# Substitutions in a minibinder against a Kickxella alabastrina glycoside hydrolase

Target, a glycoside hydrolase from Kickxella alabastrina, or possibly one domain of it: LTLGGVFGHTFLNNLIIDSKDVSNGKCIRPVTGLKTMYVGDTSSVNMRCRPGNQSPSATDICPVKAGSEIGVEWHHSSKTPTDRIISQSHRGPCLIYMARMDQPIDGDVWFKVYEEAYDESTKEWCTDKIRRNKGVLKFTIPADIESGDYLLRTEIIALHGAQRRGYAQFFPNCAQVSVTDGGSAKPKGYKIPGIYTADDPGIFVNYRKVNVNYVIPG

Starting minibinder, 68 residues: MEADMTDAELNARLDRLKAQARALNAAGKQDSAEAQSLMRQAHRVQKEMRRRFGQLNGTAGSSFRRRR

Modelled complex:
Amino acid sequence: LTLGGVFGHTFLNNLIIDSKDVSNGKCIRPVTGLKTMYVGDTSSVNMRCRPGNQSPSATDICPVKAGSEIGVEWHHSSKTPTDRIISQSHRGPCLIYMARMDQPIDGDVWFKVYEEAYDESTKEWCTDKIRRNKGVLKFTIPADIESGDYLLRTEIIALHGAQRRGYAQFFPNCAQVSVTDGGSAKPKGYKIPGIYTADDPGIFVNYRKVNVNYVIPG
Amino acid sequence: MEADMTDAELNARLDRLKAQARALNAAGKQDSAEAQSLMRQAHRVQKEMRRRFGQLNGTAGSSFRRRR
Repeated sequence: LTLGGVFGHTFLNNLIIDSKDVSNGKCIRPVTGLKTMYVGDTSSVNMRCRPGNQSPSATDICPVKAGSEIGVEWHHSSKTPTDRIISQSHRGPCLIYMARMDQPIDGDVWFKVYEEAYDESTKEWCTDKIRRNKGVLKFTIPADIESGDYLLRTEIIALHGAQRRGYAQFFPNCAQVSVTDGGSAKPKGYKIPGIYTADDPGIFVNYRKVNVNYVIPG
Repeated sequence: MEADMTDAELNARLDRLKAQARALNAAGKQDSAEAQSLMRQAHRVQKEMRRRFGQLNGTAGSSFRRRR
């Protein structure tokens, strides 16, 4: 059972804040079961933060400044030099949503803050970029959102089987961050589940045929 | 053409194109010329949105849809 599909899984291992690795999954909500296993059902509550991640846990909440660049670091097994990060076969977009922790997780609370799919100039999917950067994706915390505690939902979608309806693989993970020095913006939120359907053109898709024409979901 | 649309018109067009693409996918027509054309059209709208607002990074996603 060492075939590529079995080893293609990935998970959010750690945050990078102020250019420093935040060790051992601090501020990342734990998941139940196999932490590298994808979610397949776009209508499942597991689309939020994977199984077991629906309420606050005993994990920390990590301070981040509004407007700062932070990293989310993905791994297949562990943070080692030879880690696969994610299988070469697993290509697709990366998306990051945030939601205030003082609001119901099942409400219209999720707003997108990052998206990347296929880069025409480099001919790389976001997952290819993450793999090349040893698991690290950097993005900017919005400068204008209210200070307070937020879920940070970082997600990879692997499209290698997505030419079959229902075969896209979703890897959402949630971290807990405390945004400081924010502004007054209250972005319009959306429900998760609800941002995707199984028939979306960016989810039921042969990514090899649409590369530059890929329509980012959510 | 897309450059002449307001932010609201771009958002509405993207929503309609995605809905049409979903309907074709549900009907088993995901590989049809019509589905491919809808994907190209939706991509052009997304590309114009990226030109106006940059890559979505560090701006709440709703800002693509909240133009004054």

Two binder helices lie against a largely loop-built surface of the target. Helix 1 meets target D199, D200, P201 and F204, while helix 2 meets P201 and the stretch from V210 to I216. The binder loop after helix 2 reaches a target strand at Y114 and E115. Throughout, residues numbered above 100 are the target's and the rest are the binder's.

All structures and binding outcomes here are computed predictions, not laboratory measurements. Each trial is made from, and compared with, the best design so far, called the parent.

1. What does R22H do in helix 1? Predicted affinity falls sharply, and the parent stays. R22 lies against target D199 and D200 and forms a salt bridge with D200, whereas the variant cannot be placed reliably on the target. Histidine is shorter and mostly uncharged, so it probably serves this acidic patch poorly.

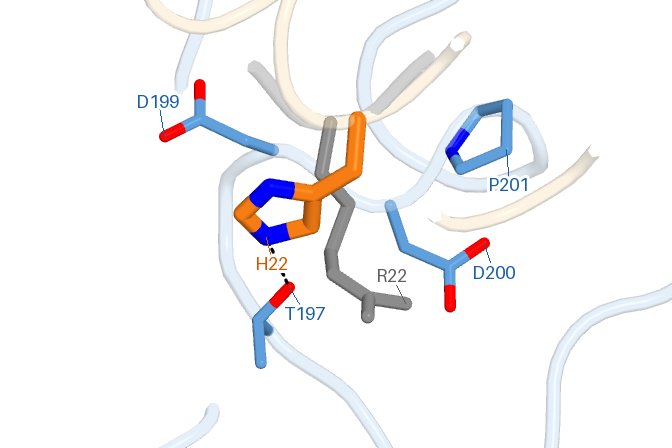
R22H, with the old side chain in gray, the new one in orange, and target T197, D199, D200 and P201 in blue. In every panel, a dashed line is a polar contact in that particular model; the text follows the consensus of the predictions, so the two can differ.

2. How do Q46I in helix 2 and R66E in the tail fare together? They rank far worse and are dropped. Q46 rests on target V215 and hydrogen-bonds to the I216 backbone, while R66 only grazes P187 and K188. The variant has no dependable pose. Isoleucine's side chain cannot make that hydrogen bond, a plausible cause, but the two effects are not separated.

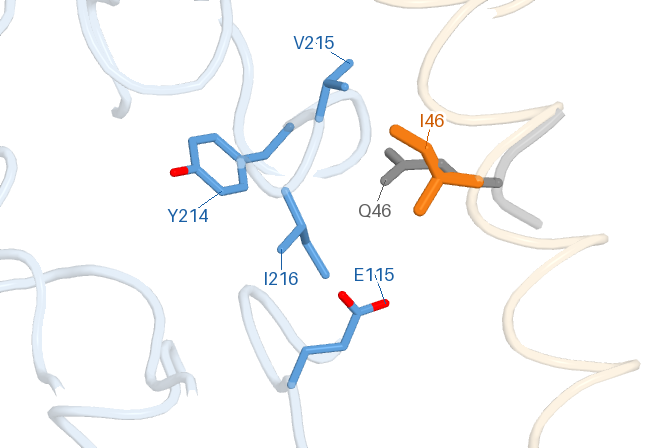
Q46I near target E115, Y214, V215 and I216, with the variant laid onto the parent's pose.

3. What follows from Q30S, in the loop between the helices? Predicted affinity is lower, so Q30 stays. Glutamine packs against target F204, but serine scarcely reaches the ring, and the binder shifts. The shorter side chain may give up useful contact surface.

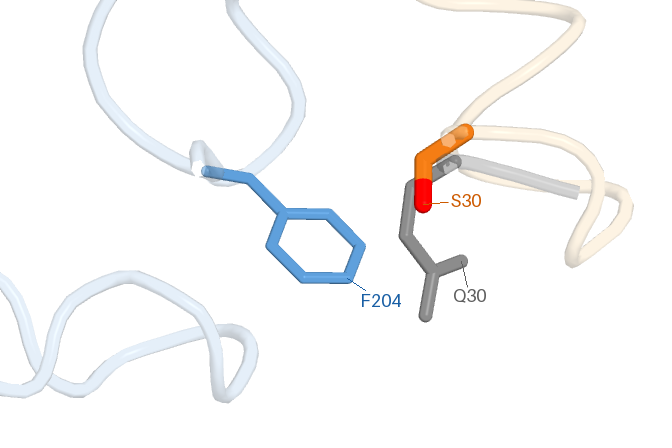
Q30S beside target F204.

4. What happens with L56N and G61E, in the loop after helix 2? Predicted affinity is about unchanged, and neither is kept. The pose moves, and N56 meets target Y114 where leucine has no lasting contact. G61 brushes K112 and V113, whereas E61 sits near the similarly charged D144. New packing and repulsion may cancel, or both may matter little.

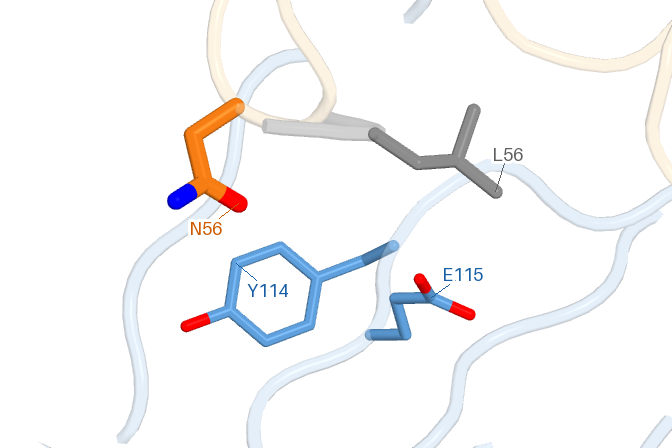
L56N near target Y114 and E115, with the parent laid onto the new pose.

5. How does helix 2 respond to Q46P? The predicted loss is large, and the parent stands. No reliable pose emerges. Proline cannot reproduce glutamine's hydrogen bond to the target I216 backbone and also tends to break helices, so either effect could be responsible.

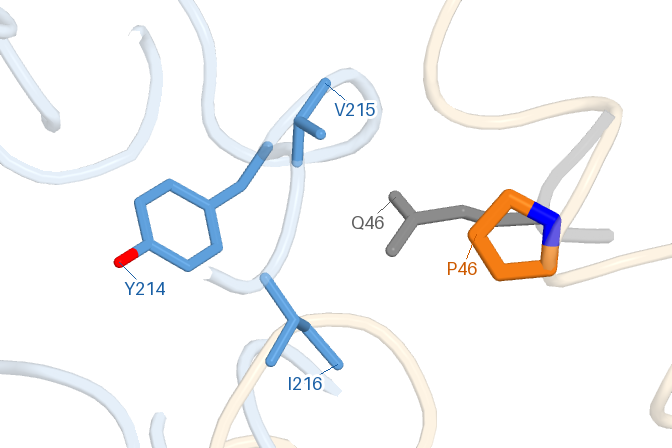
Q46P near target Y214, V215 and I216, with the variant laid onto the parent's pose.

6. Where does the loop substitution Q30T rank? It ranks worse and is set aside. Threonine still packs against target F204, and the shifted pose adds a salt bridge from binder D31 to target K209, so the contacts do not explain the loss. Since serine also ranks worse, glutamine's length or its influence on loop shape may matter.

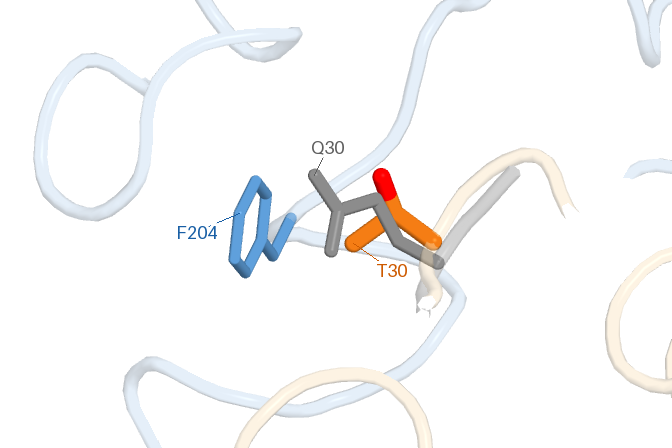
Q30T beside target F204.

7. What comes of pairing Q55I with N57R, just beyond helix 2? Predicted affinity rises, and this design becomes the parent. Q55's hydrogen bonds to target Y114 and the E115 backbone give way to isoleucine packing along K112, V113 and Y114. R57 lies against K112, where asparagine only skims V113, Y114 and T140. The pose shifts and gains the D31 salt bridge to K209. Closer packing on the strand may explain the gain, though neither substitution can be credited alone.

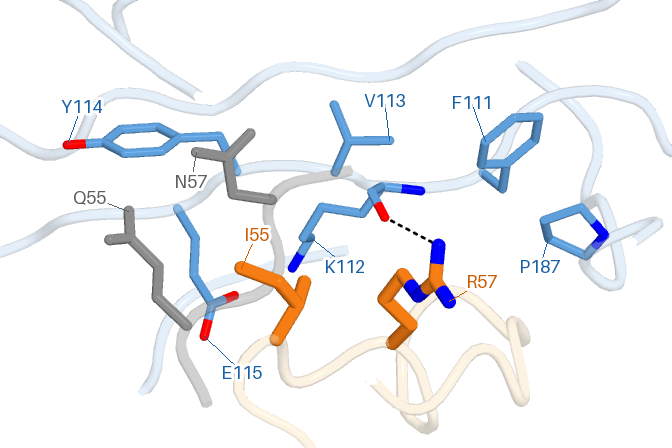
Q55I and N57R near target F111 through E115, with the previous parent laid onto the new pose.

8. What is the effect of Q30R with M39R in helix 2? The pair ranks about the same and is not carried forward. In a shifted pose, R30 keeps contact with target F204, adds Q163 and V205, and hydrogen-bonds to the Q163 backbone. R39 retains methionine's contacts with P201 and V215, loses V210, and hydrogen-bonds to the P201 and F204 backbones. The extra bonds bring no net benefit, so the substitutions may offset each other.

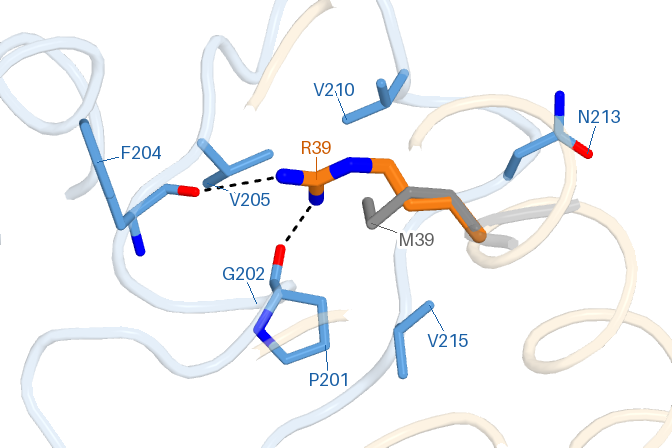
M39R among target P201, F204, V205, V210 and V215.

9. How do A21L in helix 1 and R57Q in the loop compare with the parent? Predicted affinity holds roughly level, and the parent remains. Leucine sits on target P201 as alanine does, while Q57 gives up K112 and only grazes V113. As the pose moves, binder N25 gains a backbone hydrogen bond with target R165. Neither substitution shows a clear effect, although opposing ones could be hidden.

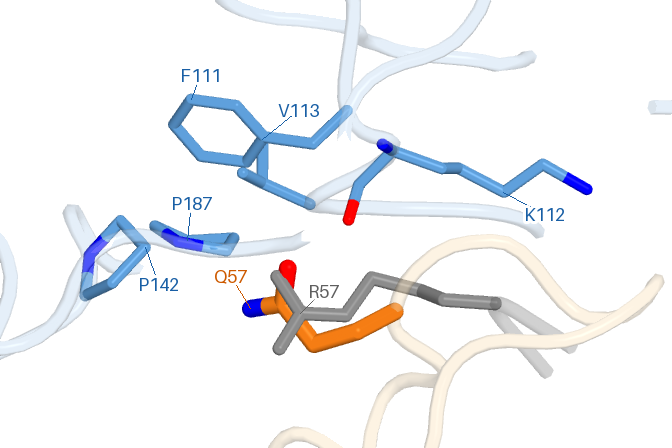
R57Q near target F111, K112, V113, P142 and P187.

10. What do Q46I and R50N do together in helix 2? Predicted affinity decreases steeply, and both are discarded. I46 still touches target V215 but loses the packing and backbone hydrogen bond at I216. N50 loses arginine's salt bridge to E115. The binder shifts, and its H43 no longer bonds to the target Y214 backbone. Every replacement of Q46 so far accompanies a large loss, which points toward that position without clearing R50N.

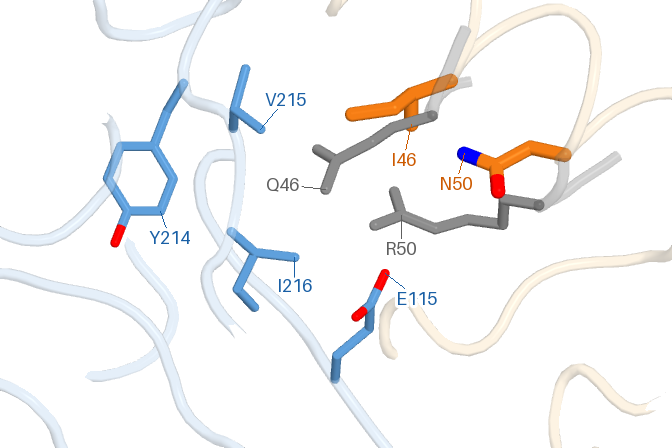
Q46I and R50N near target E115, Y214, V215 and I216.

11. What about R50F in helix 2 with L56K in the loop? There is little predicted change, so the parent is retained. Both positions leave target E115, removing R50's salt bridge and L56's packing, and K56 just skims V113 and T140. Binder F64 gains contacts with target F111 and I145. Unless these compensate, the salt bridge seems dispensable, making Q46I the likelier cause in trial 10.

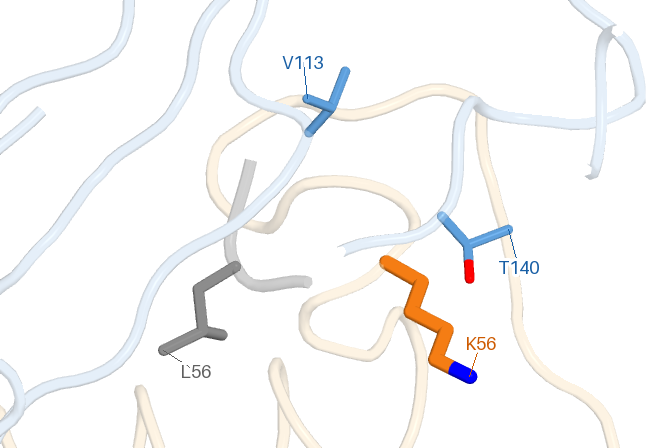
L56K near target V113 and T140, with the parent laid onto the new pose.

12. How does N25D in helix 1 fare? It ranks far worse, and N25 stays. The pose shifts, and aspartate still lies against target D199 and F204 but loses asparagine's hydrogen bonds to both backbones. The likely reason is that aspartate, though similar in shape, cannot donate to backbone carbonyls and brings negative charge to an acidic loop.

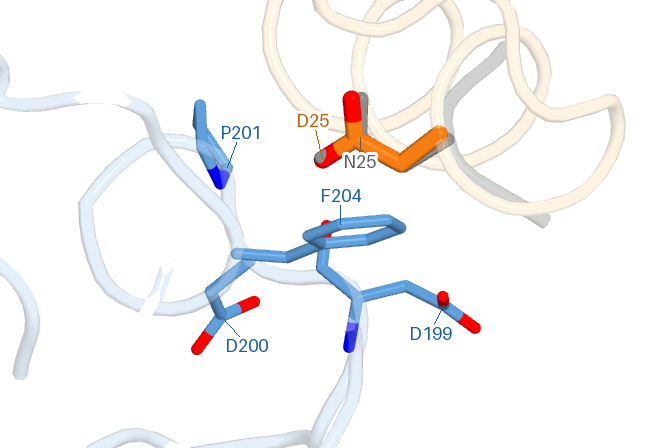
N25D beside target D199, D200, P201 and F204.

13. What results from T59S, in the loop after helix 2? Predicted affinity is essentially the same, and T59 is retained. Threonine only brushes target K112, and serine has no consistent contact in the shifted pose. The methyl group that distinguishes them appears to contribute little.

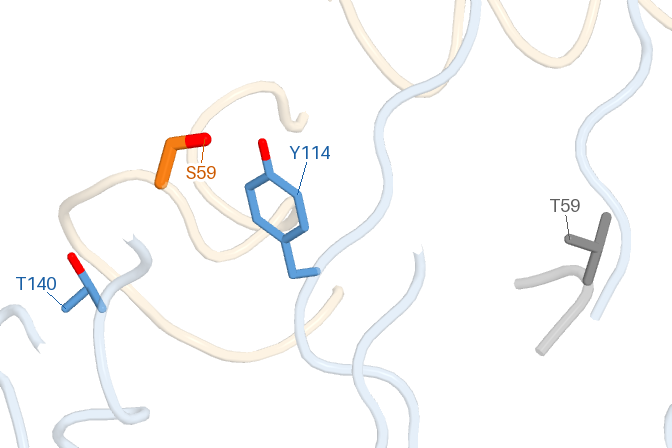
T59S near target Y114 and T140, with the parent laid onto the new pose.

14. What does M39R do on its own? It brings a predicted gain and joins the parent. Arginine keeps the packing on target P201 and V215, trades V210 for V205, and adds hydrogen bonds to the P201 and F204 backbones. The pose adjusts, bringing binder L56 onto target V113. Arginine's long stem probably stands in for methionine while its tip donates to backbone carbonyls. Trial 8 starts from the same parent, so Q30R appears to cancel this benefit there.

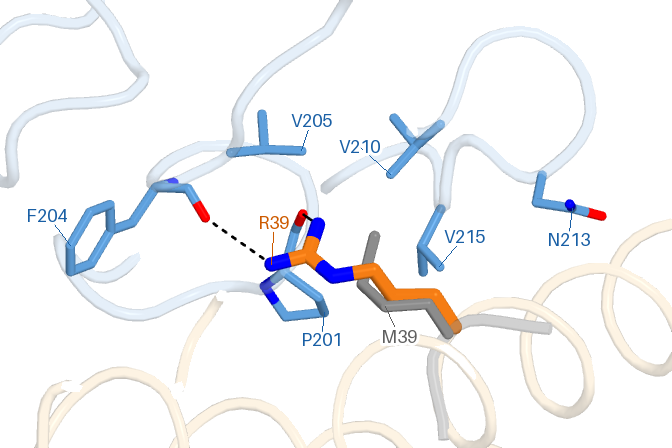
M39R among target P201, F204, V205, V210, N213 and V215.

15. Where do R50K in helix 2 and F64Y in the tail leave the design? It ranks about level, and neither is adopted. Lysine hardly reaches target E115, losing the salt bridge, and tyrosine lacks F64's contacts with D144 and A185. Packing of Q46 on I216 and L56 on V113 also disappears. These contacts seem to add little to predicted affinity.

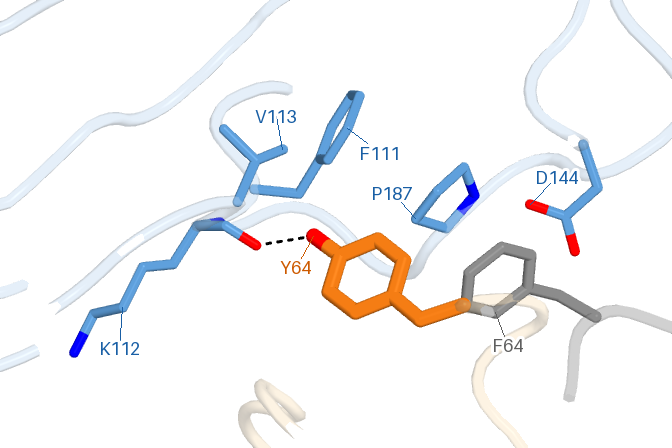
F64Y near target F111, K112, V113, D144 and P187, with the parent laid onto the new pose.

The best design overall carries M39R, Q55I and N57R. It ranks better than the start, and its interface is predicted with confidence.

Final sequence: MEADMTDAELNARLDRLKAQARALNAAGKQDSAEAQSLRRQAHRVQKEMRRRFGILRGTAGSSFRRRR

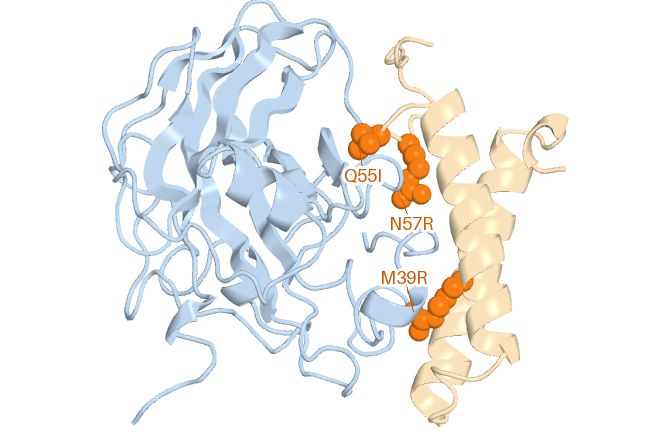
The final complex, with the target pale blue, the binder pale orange and the side chains that differ from the start as orange spheres.

The predictions favor a binder whose helices offer hydrogen-bond donors to the target's exposed backbone. That means asparagine at binder position 25 for D199 and F204, arginine at 39 for P201 and F204, and glutamine at 46 for I216. They also favor arginine at 22 opposite D200, and glutamine at 30 beside F204. Along the target strand, nonpolar I55 and long, basic R57 are favored as a pair. Binder K18, A42 and H43 contact the stretch from V212 to V215, but their preferences are untested.

Binder positions 50, 56, 59, 61 and 64 appear more tolerant, mostly on the evidence of paired substitutions. The predictions argue against histidine at 22, an acid at 25, serine, threonine or probably arginine at 30, and proline or probably isoleucine at 46. At positions 25 and 46, keeping the packing does not appear to make up for losing the hydrogen bonds to the target's backbone.